# Nanobody mutations against a YolD-like protein

The target is a YolD-like family protein from Paenibacillaceae.

Target sequence: MEELGNQLFEAREEGAEIFLTVWGMDEQVRGRISNMDPRTRLVHVECDGDTLKVPYLDIMNVESPRD

Starting nanobody, numbered sequentially like the target: QVQLQESGGGLVQAGGSLRLSCAASGGTISRYQMAWFRQAPGKAREFAAGISRNGDITDYEDSVKGRFTISRDNAKNTMYLQMNSLKPEDTAVYYCAAVFIALSSIALRDDEYDYWGKGTQVTVSS

Backbone model:
Amino acid sequence: MEELGNQLFEAREEGAEIFLTVWGMDEQVRGRISNMDPRTRLVHVECDGDTLKVPYLDIMNVESPRD
Amino acid sequence: QVQLQESGGGLVQAGGSLRLSCAASGGTISRYQMAWFRQAPGKAREFAAGISRNGDITDYEDSVKGRFTISRDNAKNTMYLQMNSLKPEDTAVYYCAAVFIALSSIALRDDEYDYWGKGTQVTVSS
Repeated sequence: MEELGNQLFEAREEGAEIFLTVWGMDEQVRGRISNMDPRTRLVHVECDGDTLKVPYLDIMNVESPRD
Repeated sequence: QVQLQESGGGLVQAGGSLRLSCAASGGTISRYQMAWFRQAPGKAREFAAGISRNGDITDYEDSVKGRFTISRDNAKNTMYLQMNSLKPEDTAVYYCAAVFIALSSIALRDDEYDYWGKGTQVTVSS
């Protein structure tokens, strides 16, 4: 079972707000996953009233806000 | 949502220069990776130049390297393309584009950019 991929998929399905740890970024990304695009390998995260595109392979960790 | 508008296009003789501007409204450009694309008649839209959010990293299509310079002024909410030593082959509609993306600077395909201007025509005569 791919634990990180499953966590992302479940967060998207639930519409859950999550925190992402992303390679090369100083701060976590907070938002909701709106799409996981297999063609581009980009995860679309709704945050700050905008859509952030995050390469799937750069996502190092995903957390619930209650962590 | 950010809205982009190009300006500075026109007719110029080969060897001449133009400076294109891409002004943004409805948001600040400081969060976006930005690029210029160009589309010659009957051809696909192609990457010309790209710039990272803070301007530290730039990339150019091989045919424009050394002639074109992309830059940005986040305080004025504007991106620029300085085009020198223009050739007839540079004739195209030039589009500015922006995307909110967490990549280190690489050239992206046009379908990976979310915000687009309407384009400005550049025509280089012999």

None of these binders has been made or tested, so all structures and binding effects are predictions.

## Y32H/F100Y

The predicted verdict on Y32H/F100Y is detrimental. In the starting design, CDR1 Tyr32 hydrogen-bonds to target Asp50. CDR3 Phe100 lies against target Cys47, Asp50, Thr51 and Leu52, and pairs backbone to backbone with target Lys53. The mutant has no reliable docked position, and either mutation could be responsible.

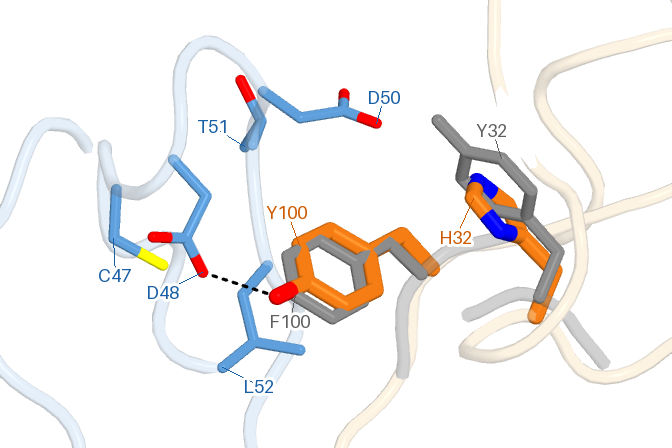
F100Y and Y32H near target Cys47, Asp50, Thr51 and Leu52, with old side chains gray, new ones orange and target residues blue. The close-ups each come from a single predicted structure, whose polar contacts are dashed; a bond that most other predictions lack is treated as absent in the text.

## A102F/L103Y

A102F/L103Y pushes predicted binding downward. CDR3 Ala102 touches target Val54 and makes another backbone hydrogen bond with target Lys53, while binder Leu103 rests on target Pro55. The mutant cannot be placed with confidence, perhaps because two adjacent aromatic rings crowd this stretch.

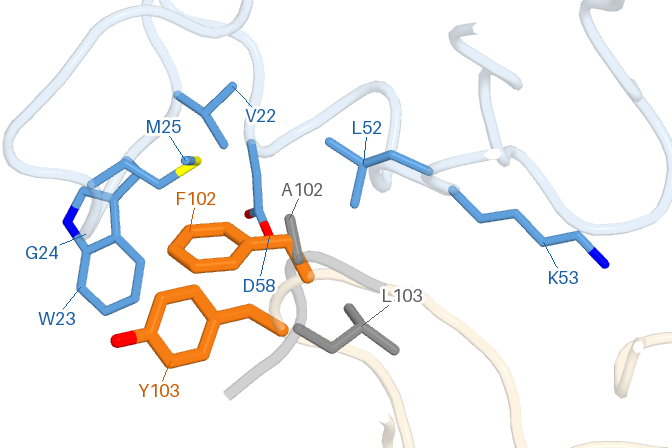
A102F and L103Y near target Val22, Trp23, Met25, Leu52 and Lys53.

## D111E/Y115F

Here's what D111E/Y115F does in the model: it lowers affinity. In CDR3, Asp111 forms a salt bridge with target Arg39, and Tyr115 hydrogen-bonds to target Asp50. Glutamate lengthens the acid and phenylalanine lacks the hydroxyl, but the mutant's pose is too uncertain to show which matters.

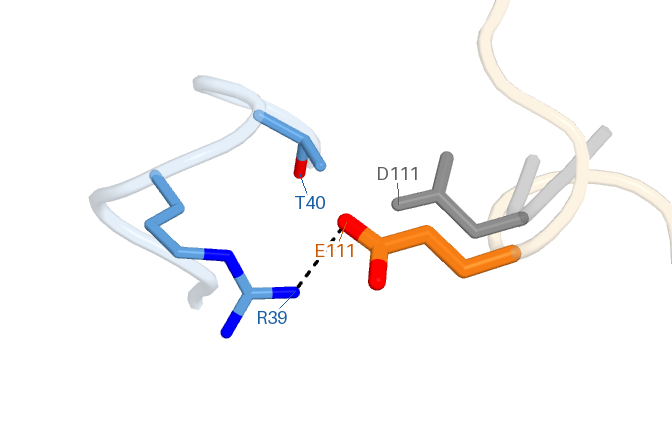
D111E beside target Arg39 and Thr40.

## F100W

If F100W is made, predicted binding is far better. Binder Trp100 meets the same target residues as phenylalanine, Cys47, Asp50, Thr51 and Leu52, and keeps the backbone bond to target Lys53. Since the partners are unchanged, the larger ring probably covers the patch more fully. This mutant becomes the running best.

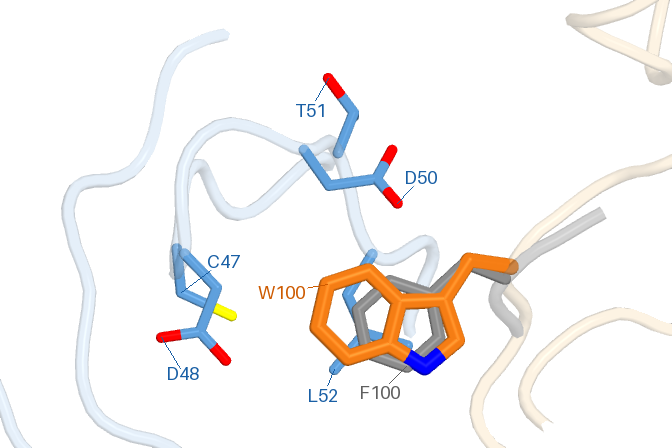
F100W with target Cys47, Asp48, Asp50, Thr51 and Leu52.

## E112D

Adding E112D should make binding little different. CDR3 Glu112 touches target Thr40, and its backbone hydrogen-bonds to target Lys53. Aspartate keeps that bond, leaves Thr40 and gains a salt bridge with target Arg39, but also approaches the negative target Asp37. Attraction and repulsion may cancel, and the running best stays.

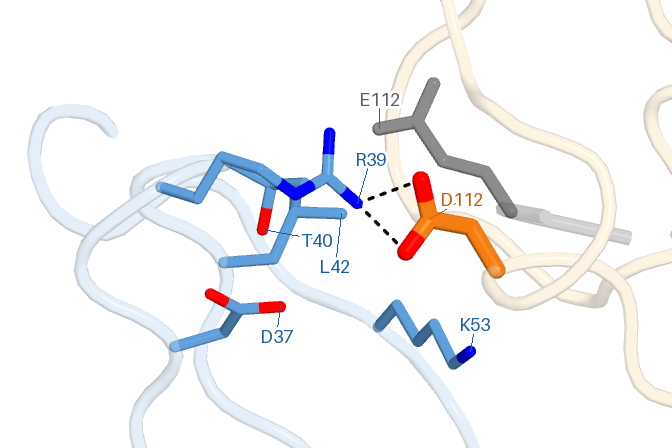
E112D among target Asp37, Arg39, Thr40, Leu42 and Lys53.

## R31Y/A102S

For R31Y/A102S, the computed verdict is strongly detrimental. CDR1 Arg31 forms salt bridges with target Asp48 and Asp50, which tyrosine cannot do. Serine adds polarity where binder Ala102 meets the greasy target Val54. Both are plausible costs, though the mutant gives no dependable pose to check.

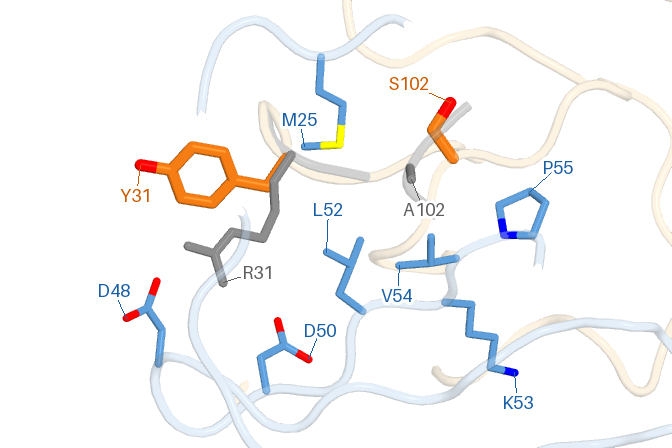
A102S and R31Y laid onto the earlier design's pose, near target Asp48, Asp50, Lys53 and Val54.

## L103E/D111N

L103E/D111N leaves predicted binding about where it is. In the running best, binder Leu103 only grazes target Trp23 and Asp58, and neither new residue holds a lasting contact. The salt bridge from binder Asp111 to target Arg39 goes, but so does the close approach of binder Arg109 to that same positive charge, which may compensate. The mutations are not kept.

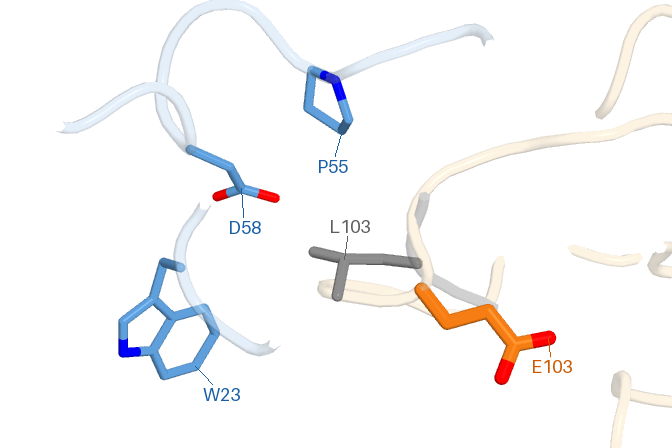
L103E near target Trp23, Pro55 and Asp58.

## Y115D

In the model, Y115D lowers affinity. Binder Tyr115 hydrogen-bonds to target Asp50, whereas the shorter aspartate makes no stable contact and brings negative charge toward an acidic patch. A new backbone hydrogen bond from framework Gln1 to target Asp50 apparently does not make up for it.

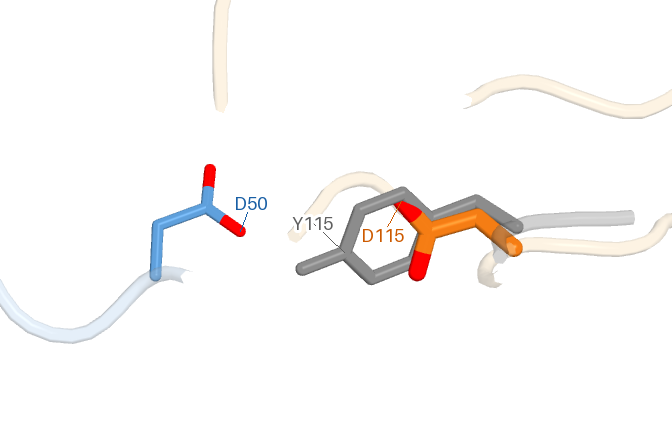
Y115D with target Asp50.

## W100D

If W100D is made, binding is expected to be far poorer. A small acid replaces the broad binder ring that covers target Cys47, Asp50, Thr51 and Leu52, and the mutant has no convincing pose. Lost surface and repulsion from target Asp50 are the likely causes.

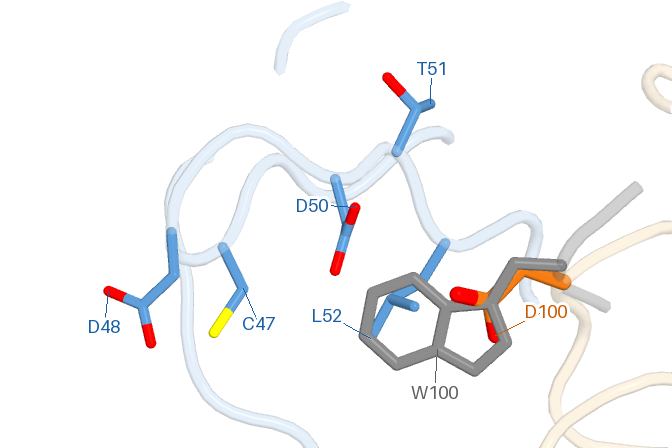
W100D with target Cys47, Asp48, Asp50, Thr51 and Leu52.

## I101L/D111L

Adding I101L/D111L should make binding weaker. CDR3 Ile101 leans on target Lys53, and leucine also reaches target Leu42, as binder Ile106 now does. Binder Leu111 gives up the salt bridge to target Arg39, and binder Glu112 leaves target Thr40. The bridge also disappears in L103E/D111N without a net cost, so the contacts do not fully explain the drop.

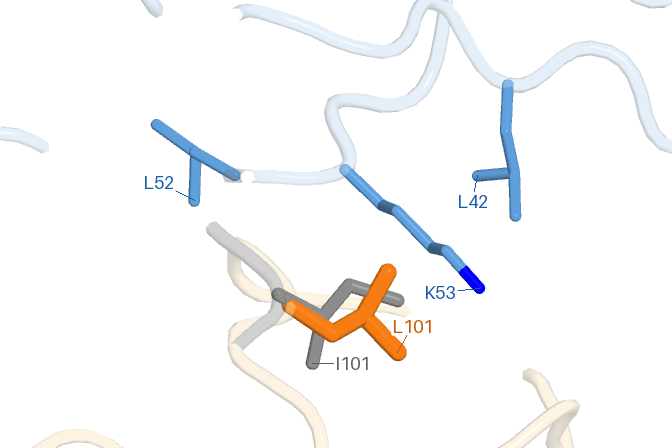
I101L near target Leu42, Leu52 and Lys53.

## R31K

The predicted verdict on R31K is inconsequential. Binder Arg31 bridges target Asp48 and Asp50, while lysine pairs only with Asp50. A positive charge reaching Asp50 seems sufficient, and the running best retains arginine.

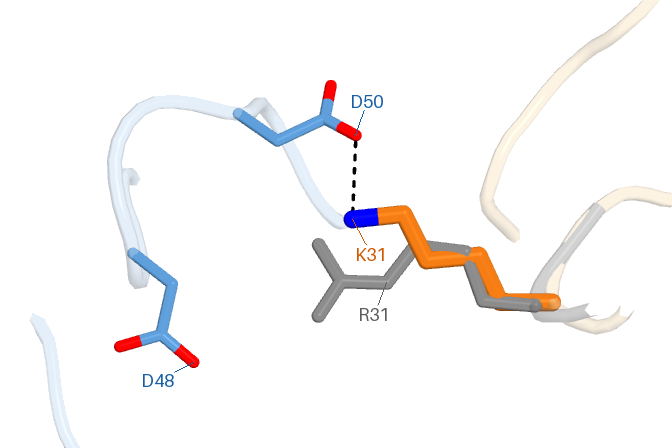
R31K beside target Asp48 and Asp50.

## E112R

E112R pushes computed binding downward. Binder Arg112 preserves glutamate's contact with target Thr40 and its backbone bond to target Lys53, but binder Asp111 and Arg109 both lose their interactions with target Arg39. An added positive charge probably sits poorly near the target's Arg39 and Lys53.

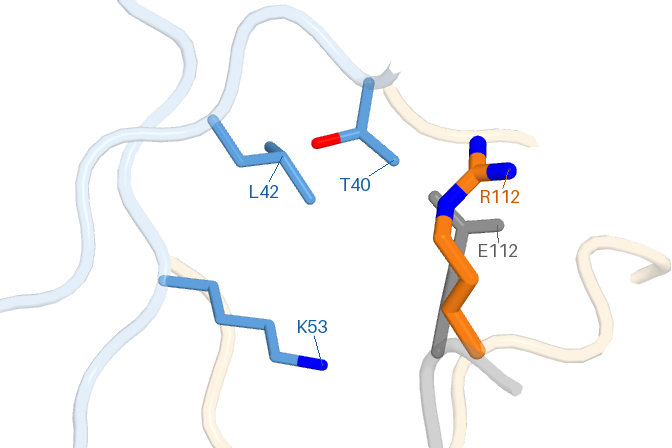
E112R near target Thr40, Leu42 and Lys53.

## W100I/Y115R

Here's what W100I/Y115R does to predicted affinity: it lowers it sharply. The binder loses both the ring over target Cys47 and Leu52 and the tyrosine bonded to target Asp50. No trustworthy pose emerges. Isoleucine may be too small despite being hydrophobic, but its effect cannot be separated from the arginine's.

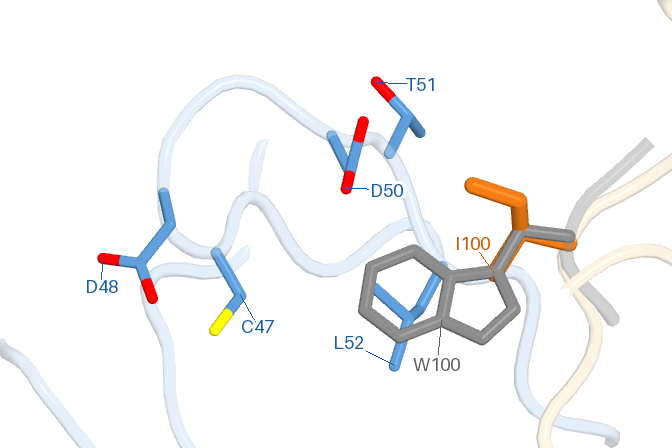
W100I with target Cys47, Asp48, Asp50, Thr51 and Leu52.

## V99Q/E112Q

If V99Q/E112Q is made, modelled binding is comparable. CDR3 Val99 touches target Lys53, and glutamine adds a hydrogen bond to it. Binder Gln112 keeps its backbone bond to Lys53 but leaves target Thr40, and binder Asp111 loses target Arg39. The gains and losses may balance, and neither mutation is carried forward.

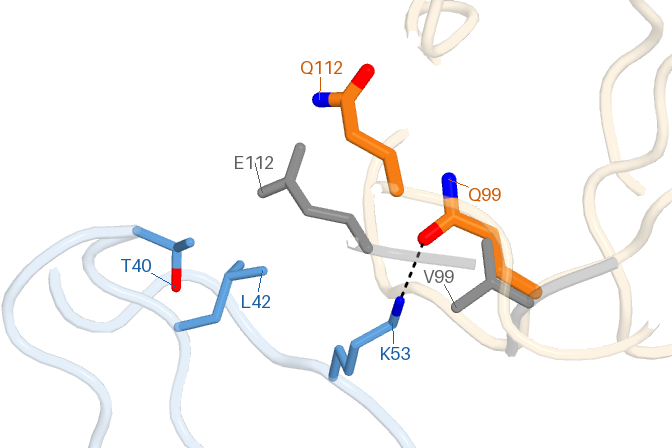
E112Q and V99Q near target Thr40, Leu42 and Lys53.

## I101T/A102L

Adding I101T/A102L is predicted to make binding tighter. Binder Thr101 stays against target Lys53. Binder Leu102 keeps alanine's backbone pairing and extends its reach from target Val54 to Met25 and Leu52, although binder Glu112 loses its bond to Lys53. Fuller hydrophobic contact is a plausible reason, but neither mutation is tried alone. Both join F100W in the running best.

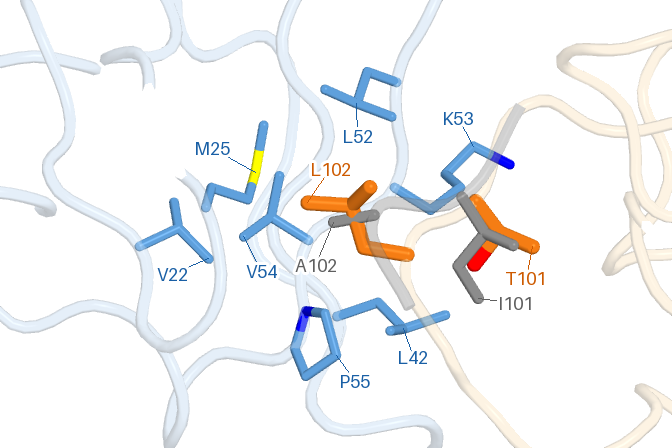
A102L and I101T among target Met25, Leu42, Leu52, Lys53 and Val54.

## L102M/D114W

For L102M/D114W, the modelled verdict is strongly detrimental. Flexible methionine replaces the binder leucine nestled against target Met25, Leu52 and Val54. Bulky tryptophan replaces CDR3 Asp114, which forms a salt bridge with target Lys53. The mutant's placement is unreliable, so the loss cannot be assigned to either.

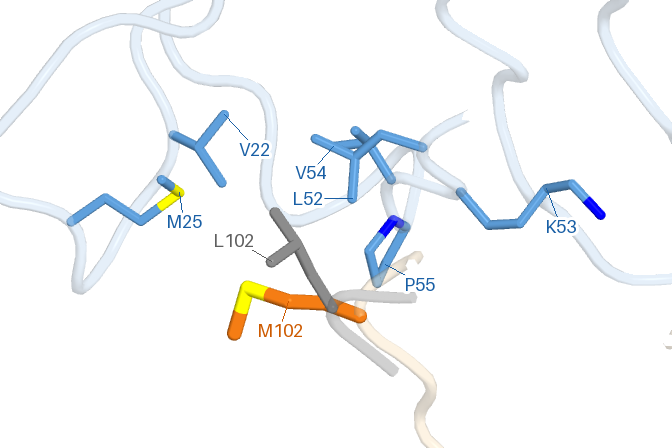
L102M laid onto the earlier design's pose, near target Val22, Met25, Leu52 and Val54.

## Y32K/Y115S

Y32K/Y115S pushes predicted binding far downward. Both binder tyrosines hydrogen-bond to target Asp50, and Tyr115 also rests against it. Binder Lys32 forms a salt bridge there, but binder Arg31 loses its own and Ser115 makes no persistent contact. The lysine seems merely to take over an existing ion pair at the price of two rings, and new contacts with target Val22, Arg39 and Pro55 do not compensate.

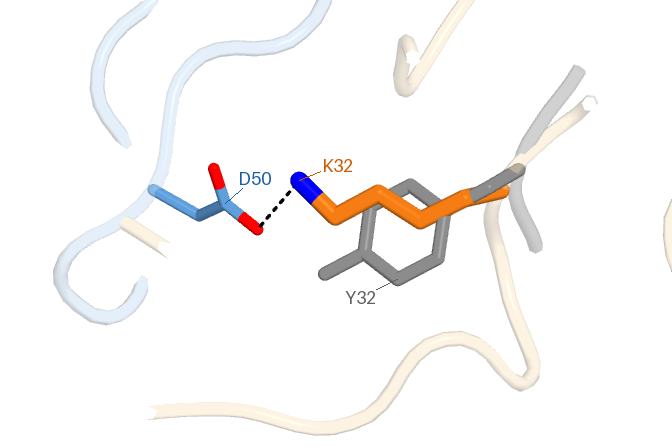
Y32K beside target Asp50.

## A107L/E112D

In the model, A107L/E112D raises affinity. CDR3 Ala107 has no regular partner, whereas leucine reaches target Leu42. Binder Asp112 trades target Thr40 for a salt bridge with Arg39 and a backbone bond to Lys53, again close to target Asp37. Binder Leu103 also settles on target Pro55. E112D alone is neutral on an earlier design, which points to the leucine without proving it. Both mutations are kept.

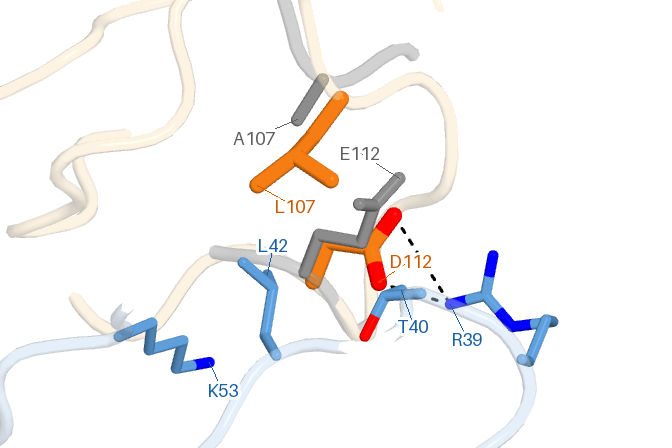
E112D and A107L near target Arg39, Thr40, Leu42 and Lys53.

## The final design

The overall best carries F100W/I101T/A102L/A107L/E112D. It is predicted to bind far better than the start, with a confidently modelled interface.

Final sequence: QVQLQESGGGLVQAGGSLRLSCAASGGTISRYQMAWFRQAPGKAREFAAGISRNGDITDYEDSVKGRFTISRDNAKNTMYLQMNSLKPEDTAVYYCAAVWTLLSSILLRDDDYDYWGKGTQVTVSS

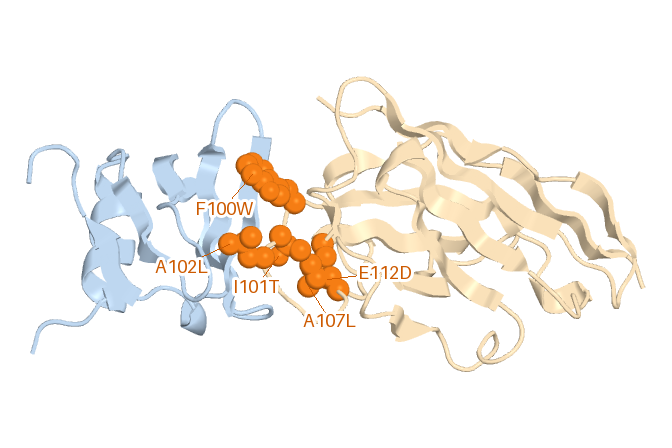
The final complex, with the target pale blue, the binder pale orange and side chains that differ from the start as orange spheres.

## What this target wants

The predictions favor a CDR3 that pairs with the target strand at Lys53 through the backbone of binder positions 100 and 102. Position 100 does best with tryptophan spread over target Cys47, Asp50, Thr51 and Leu52. Leucine suits position 102, against target Met25, Leu52 and Val54, when paired with Thr101. Another leucine at 107 adds contact with target Leu42.

Around this core, the favored designs meet target Asp50 with a positive residue at binder position 31 and tyrosines at 32 and 115, and meet target Lys53 with binder Asp114. Binder positions 99, 103 and 111 appear more forgiving, and 112 tolerates either acid or glutamine.

The predictions argue against aspartate at binder position 100 or 115 and arginine at 112. Every mutant lacking either tyrosine fares worse, as do the paired mutations that put phenylalanine, serine or methionine at 102. An added salt bridge or hydrogen bond does not guarantee a gain: each predicted improvement includes a larger hydrophobic side chain facing the target.